# A nanobody against a conger eel galectin

The nanobody covers a surface of conger eel galectin built mostly from β-strands, with loops at its margins. The site combines a patch of aliphatic side chains, exposed backbone groups, a tryptophan and many polar or charged residues.

Target sequence: MSDAEVKNIPFNASKQLTINGVPDDSFTINVGKSKDIIGLKYEVRFGKANEQSVIIMSCIKDGVVLHTQTETSFPFQKSRSFEVSISFGKDNFQIKINSHVMYFSNSLDAQDYDYIWSHGKVSIEGISIN

Starting nanobody: EVQLAESGGGLVEPGGSLRLSCAASGRSISGLVMGWGRQAPGKQRELVATITADGNTFYVDSVKGRFTISRDNAKNTVYLQMNSLKPEDTAVYYCNADDLLSDDPDYQSWGQGTQVTVSS

Here is the predicted structure of the unmutated complex.
């Protein structure tokens, strides 16, 4: 429902990105350099009846999905507030949701990411970078 | 807008092999992330394997080393080679097409499924 966007404020390895929100259904959090160059597309998919809810993490360069990773540990709940904390180093993004920690390869060799946005059925309440 | 039709399921003994095929129509799969999921009786459908347009693969731990996903974009077809099958692999297997480049967070299609039964 709502989109949120942060441009031109660098998110580098010395900082932590924190996003607070409340989901109504599936949504994405994207950490990139542009809409076509995304180091981490973090997609929260609420499954329909008899379908598993999953998180899909993707790396996209020049409009091509380079790789994906699926996590079946699903710490989100519709209508419940969340806090997602994201940091990264040379090798990995680290994504924390409460006590859950996930890792995803940092494949773009980017030293910072300066385009961050969300999309989908989520109410974003705040975005901060250290 | 993509229609997916699975085939190749059947009854096989433990340790055996099967190759599943997924024929896509209505749209080229060339730009899509393709995959296979499975649903055992009384359980939710779970992801099994995915393959990107450039051939990068992901497998869930339970099938690593035993299953191989591949694609033939010219034939608009995806395959799942299943070796060293176990009774725990018994499920309906579904082909999946996923447009991860879409801004719509859940833009995917599933086929009708093909039954795989691993039983002595």
């Amino acid at each position: 429902m709502s989109d949120a966007e942060v441009k031109n404020i660098p998110f580098n390895a010395s900082k932590q990105l924190t996003i607070n929100g409340v989901p109504d259904d599936s949504f994405t959090i994207n950490v990139g350099k542009s809409k076509d160059i995304i180091g981490l597309k973090y997609e929260v998919r609420f499954g329909k009846a008899n379908e598993q809810s999953v998180i899909i993490m993707s790396c996209i360069k020049d409009g091509v999905v380079l790789h994906t990773q699926t996590e079946t540990s699903f710490p989100f709940q519709k209508s419940r507030s969340f806090e997602v904390s994201i940091s990264f180093g040379k090798d990995n993004f680290q994504i924390k949701i409460n006590s859950h920690v996930m890792y995803f390869s940092n494949s773009l060799d980017a030293q910072d990411y300066d385009y961050i946005w969300s999309h989908g059925k989520v109410s974003i309440e705040g975005i901060s970078i250290n | 807008e993509v229609q997916l039709a699975e085939s190749g399921g059947g009854l096989v003994e433990p340790g055996g092999s099967l190759r599943l095929s997924c024929a896509a129509s209505g749209r080229s799969i060339s730009g899509l992330v393709m995959g296979w999921g499975r649903q055992a009786p009384g359980k939710q459908r779970e992801l099994v394997a995915t393959i990107t347009a450039d051939g990068n693969t992901f497998y869930v731990d339970s099938v690593k080393g035993r299953f191989t996903i591949s694609r033939d974009n010219a034939k608009n077809t995806v395959y799942l080679q299943m070796n060293s099958l176990k009774p725990e692999d018994t499920a309906v297997y579904y082909c999946n097409a996923d447009d991860l480049l879409s801004d719509d967070p859940d833009y995917q299609s599933w086929g009708q499924g093909t039954q795989v039964t691993v039983s002595s």

Numbering runs sequentially along each chain and follows no antibody scheme. All structures and binding changes described here are computed predictions, not observations.

In the starting design, which is the first lead, CDR3 stretches from target V65 across K41 and R45 to G120. CDR2 lies along target L66 to T70, and framework residues Q44 and R45 meet the target loop from N50 to Q52.

## Trial 1: P105Y and Q108A

In CDR3, P105 rests against target S26, F27 and G120, while Q108 hydrogen-bonds to target R45 and E51. On this prediction, P105Y with Q108A would make binding weaker.

Y105 keeps the proline's partners and adds target H119, but A108 makes no lasting contact, and CDR3 loses backbone hydrogen bonds to target K41 and E43. The lost polar bonds probably outweigh the extra packing, though either mutation could be responsible.

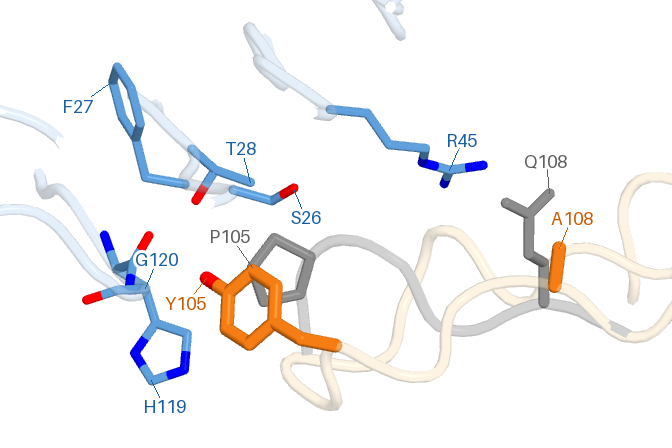
P105Y and Q108A near target S26, F27, R45, H119 and G120, with the old binder laid onto the new pose, old side chains gray, new ones orange and target residues blue. Here and below, any dashes link polar atoms that lie close in one sampled model; a bond that most other predictions lack is treated as absent in the text.

## Trial 2: P105S and D106Y

Binder P105 again starts on target S26, F27 and G120. Its neighbour D106 touches target R45 and bonds through its backbone to E43. Assuming the binder acquires P105S and D106Y, the complex is expected to be less stable.

S105 has no steady partner, and Y106 stays against target R45 without the bond to E43. Proline may supply both a snug fit and a useful constraint on the loop.

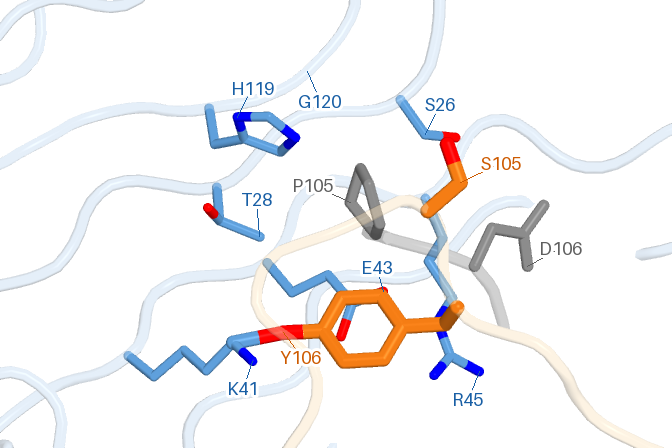
D106Y and P105S with target S26, E43, R45 and G120.

## Trial 3: V33W and F58T

V33 in CDR1 sits against target V65, and F58 in CDR2 covers target Q69 and T70. Owing to V33W and F58T, the modelled complex weakens.

W33 only grazes target T68, and T58 loses touch with the surface. Binder D98 also comes close to the like-charged target E43. Tryptophan may be too large for the valine's place, and threonine too short to replace the ring.

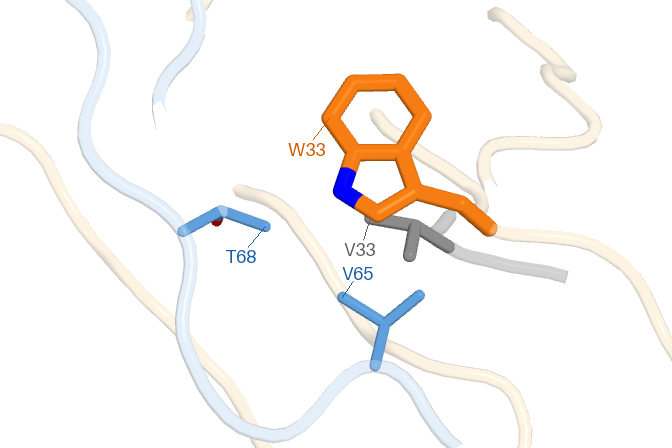
V33W with target V65 and T68.

## Trial 4: Q108Y

Binder Q108 hydrogen-bonds to target R45 and E51. The Q108Y variant is predicted to engage the target more strongly than the current lead does, and takes its place.

Y108 lies against both residues and still bonds to E51. Elsewhere, binder D103 gains a salt bridge to target K35, while binder R45 loses one to target E51. Tyrosine likely suits this spot because its ring offers a broad face to long charged side chains while its hydroxyl can still form a hydrogen bond.

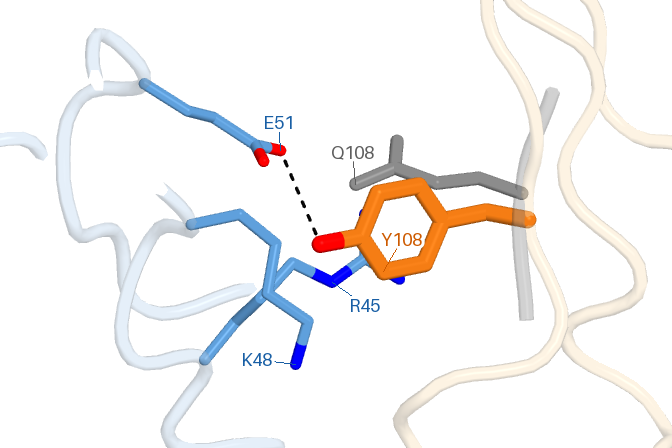
Q108Y with target R45, K48 and E51.

## Trial 5: L101N and Y108Q

L101 in CDR3 nestles among target I60, G63, V64 and V65, and Y108 lies on target R45 and E51. For the variant carrying L101N and Y108Q, computed binding is far weaker than that of the current lead.

N101 retains only target G63, bonding to its backbone. Q108 holds target R45, but neither it nor binder W110 bonds to E51. Undoing the tyrosine presumably explains part of the drop, and uncovering the aliphatic patch may add to it.

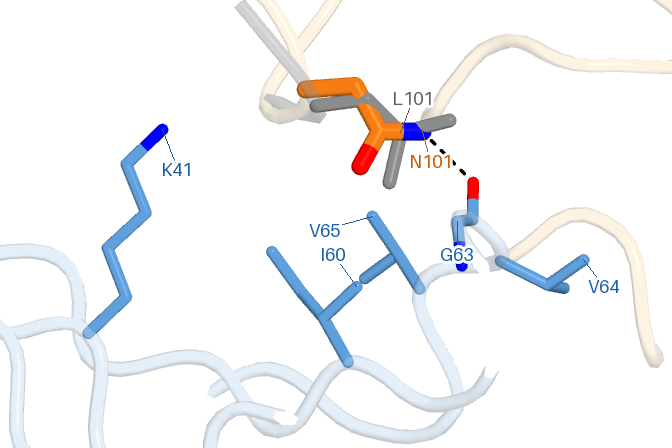
L101N with target I60, G63, V64 and V65.

## Trial 6: L101E and Y108L

The same binder positions change: L101 on the aliphatic patch, and Y108 on target R45 and E51. When L101E and Y108L are applied, contact with the target is expected to weaken sharply.

The variant cannot be placed reliably, so its contacts are unknown. A carboxylate would plausibly be costly to bury among nonpolar groups, and leucine lacks the tyrosine's hydroxyl.

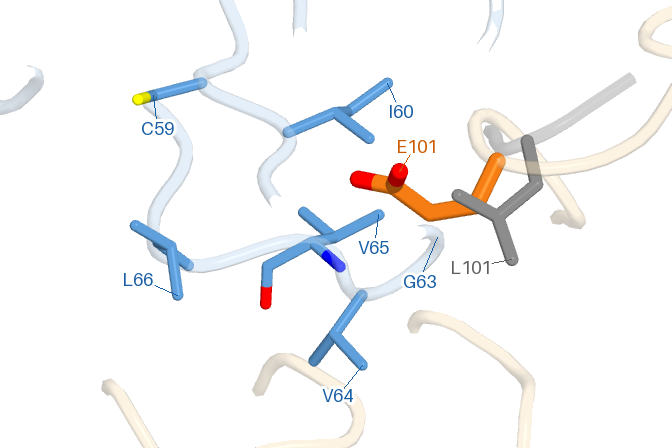
L101E, laid onto the earlier design's pose, with target I60, G63, V64 and V65.

## Trial 7: T52Y and D106I

In the current lead, T52 of CDR2 touches target V65 and H67, and D106 forms a salt bridge with target K48. On this prediction, T52Y with D106I would make binding much weaker.

No dependable binding geometry emerges. Isoleucine cannot pair with a lysine's charge, and tyrosine may crowd the threonine's space, but the two effects cannot be separated.

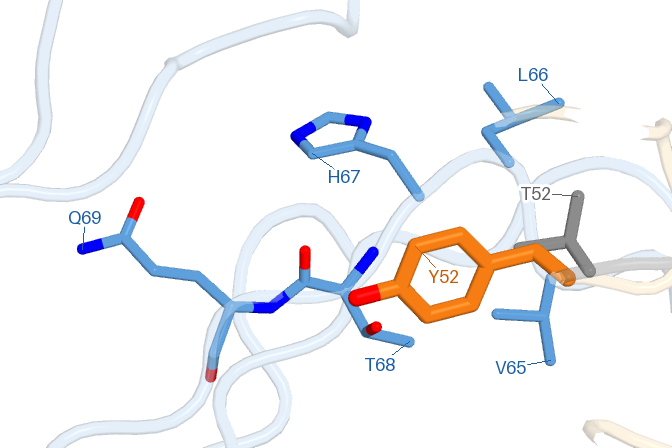
T52Y, laid onto the earlier design's pose, with target V65 to Q69.

## Trial 8: D103L and D106T

D103 in CDR3 pairs with target K35, hydrogen-bonds to W117 and touches H119, while D106 pairs with target K48. Assuming the binder acquires D103L and D106T, the complex is predicted to be less stable.

L103 lies against target W117 and H119, and T106 merely brushes S26 and K48. Both salt bridges disappear, and binder T52, L101 and P105 each lose some packing. Lost charge pairing and a looser fit may both contribute.

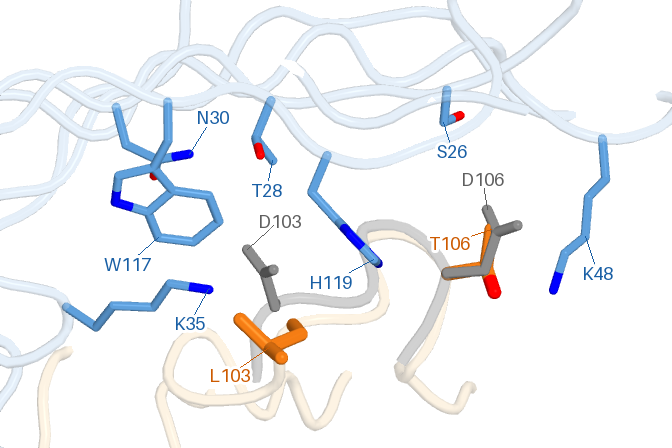
D103L and D106T with target S26, K35, K48, W117 and H119.

## Trial 9: T52R and D103E

Binder T52 sits on target V65 and H67, and D103 meets target K35, W117 and H119. Owing to T52R and D103E, the computed complex weakens greatly.

Its arrangement is too uncertain to read contacts from. Glutamate preserves the charge, so suspicion falls more on the bulky arginine, although the longer acid could also fit poorly.

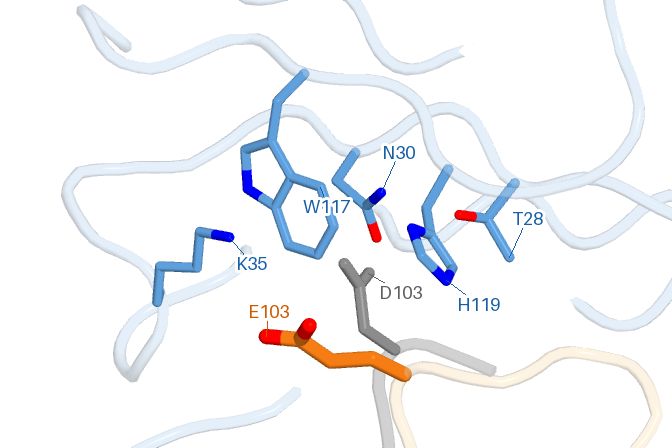
D103E with target K35, W117 and H119.

## Trial 10: D103P

Here binder D103, the partner of target K35, W117 and H119, changes alone. The D103P variant is predicted to engage the target about as strongly as the current lead does, and is not carried forward.

P103 rests on target W117 and H119 without the salt bridge or hydrogen bond. Those exposed polar bonds may be worth little, or proline's packing and rigidity may compensate. This hints that the accompanying mutations mattered in trials 8 and 9.

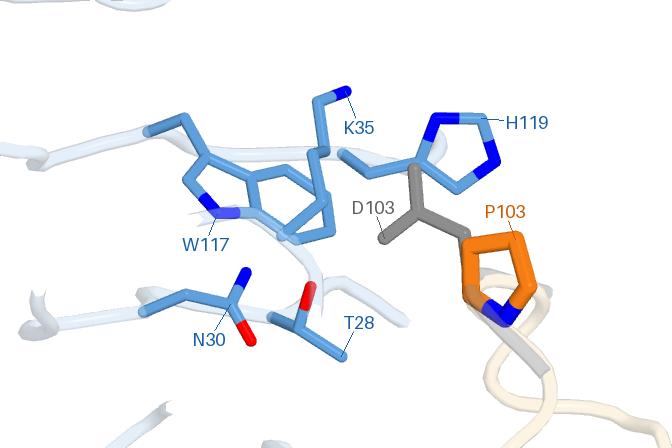
D103P with target K35, W117 and H119.

## Trial 11: D54N and F58Q

In CDR2, D54 skims target V64, and F58 covers target Q69 and T70. For the variant with D54N and F58Q, modelled binding is stronger than that of the current lead, and both mutations are kept.

N54 lightly touches target V65 and L66. Q58 stays against target Q69 and adds a hydrogen bond to the backbone of T70, which the shorter threonine in trial 3 does not make. That bond is a plausible source of the gain, but removing the charge at position 54 may also help.

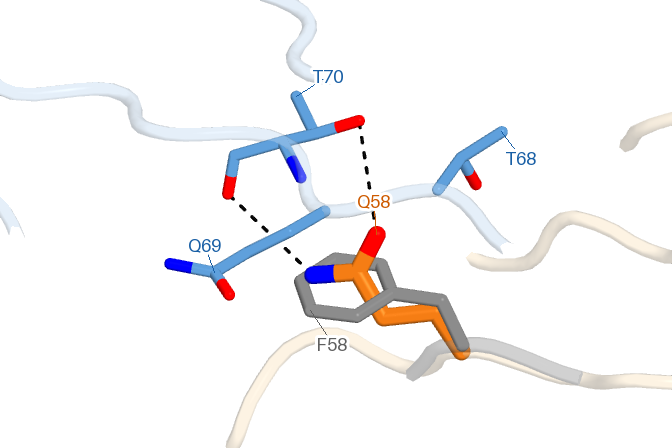
F58Q with target T68, Q69 and T70.

## Trial 12: T52R and Y108H

Binder T52 now touches target H67, while Y108 lies on target R45 and E51 and bonds to K48 and E51. When T52R and Y108H are applied, the predicted hold on the target weakens severely.

The binder has no trustworthy placement. Every variant with a large residue at position 52 shares this result, which suggests limited room, though histidine may also fall short of the tyrosine's reach.

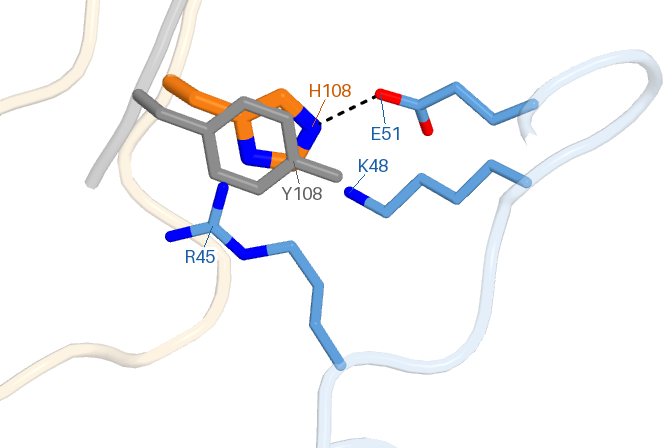
Y108H with target R45, K48 and E51.

## Trial 13: D98P

D98, near the start of CDR3, forms a salt bridge with target R45. On this prediction, D98P would make binding far weaker.

The bound structure is uncertain, but the loss belongs to this one mutation. Proline removes the charge and restricts the backbone, so it may both break the ion pair and misdirect the loop.

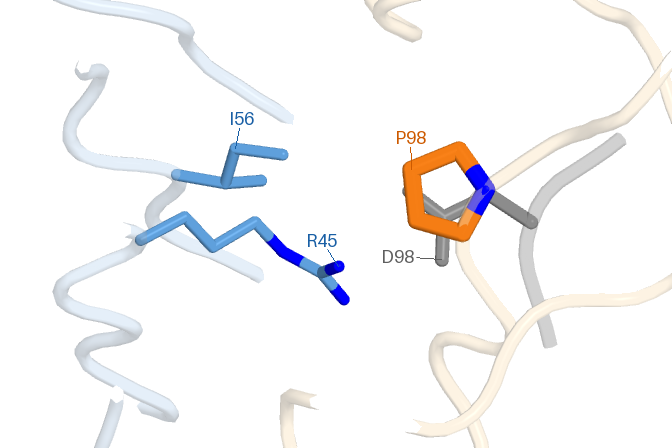
D98P with target R45 and I56.

## Trial 14: N56I and L101D

N56 in CDR2 hydrogen-bonds to the backbone of target L66, and L101 covers target I60, G63, V64 and V65. Assuming the binder acquires N56I and L101D, the complex is expected to be much less stable.

Binder I56 scarcely reaches target L66, and D101 keeps only G63. As with asparagine and glutamate, a polar group at position 101 seems ill suited to the patch, although the lost bond to L66 may contribute.

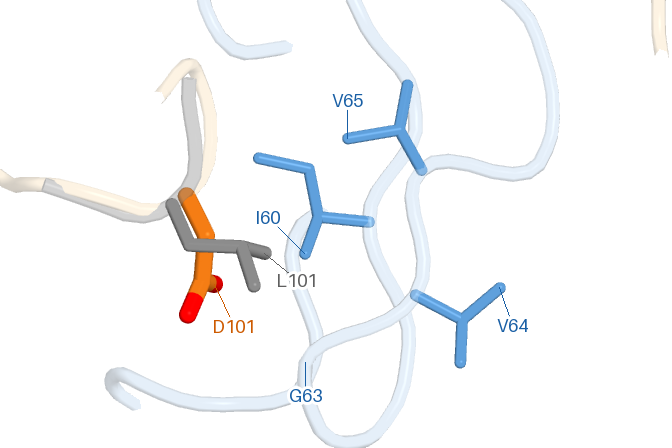
L101D with target I60, G63, V64 and V65.

## Trial 15: G31K and A53G

Neither G31 in CDR1 nor A53 in CDR2 has a steady partner on the target. Owing to G31K and A53G, the modelled complex strengthens, and this variant becomes the current lead.

K31 just brushes target G63, G53 remains out of contact, and binder L101 loses touch with target V64. These contacts do not explain the gain.

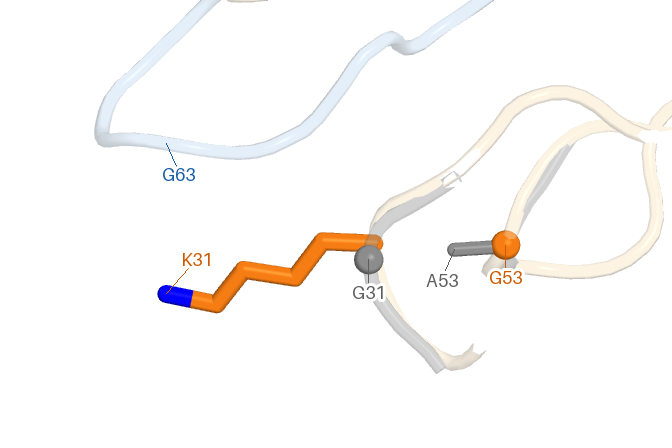
G31K and A53G with target G63.

## The final design

The best design comes from trial 15 and carries G31K, A53G, D54N, F58Q and Q108Y. It is predicted to bind far better than the starting nanobody, with a confidently modelled interface.

Final sequence: EVQLAESGGGLVEPGGSLRLSCAASGRSISKLVMGWGRQAPGKQRELVATITGNGNTQYVDSVKGRFTISRDNAKNTVYLQMNSLKPEDTAVYYCNADDLLSDDPDYYSWGQGTQVTVSS

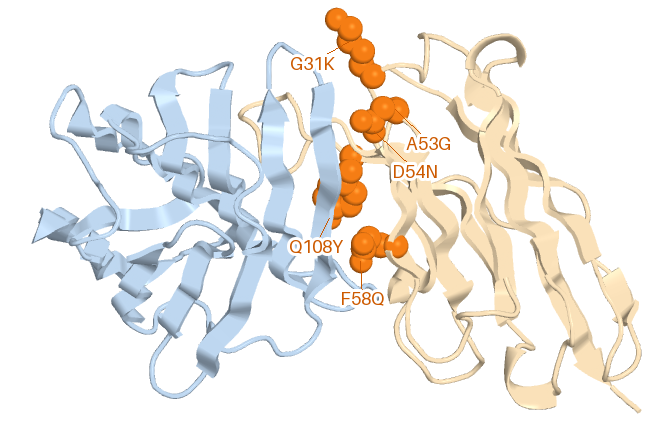
The final complex, with the target pale blue, the binder pale orange and side chains that differ from the start as orange spheres.

## What this target wants from a binder

The predictions favor an interface carried mainly by CDR3: an aspartate at 98 facing target R45, a hydrophobic leucine at 101 on target I60 and V65, and a tyrosine at 108 against target R45 and E51. They also favor keeping binder P105 and the acidic D106, which pairs with target K48, whereas position 103 accepts proline as well as aspartate. Binder Q44, R45, L100 and S102 supply hydrogen bonds involving backbone groups, but remain untested.

Outside CDR3, the predictions favor compact residues at binder positions 33 and 52, and a glutamine at 58 that reaches the target backbone, together with N54. The pair K31 and G53 is also favored, for unclear reasons.

They disfavor proline at 98, polar or charged residues at 101, bulk at 33 or 52, and giving up the tyrosine at 108. Only the lessons at 98, 103 and 108 draw on single mutations; the rest are inferred from pairs.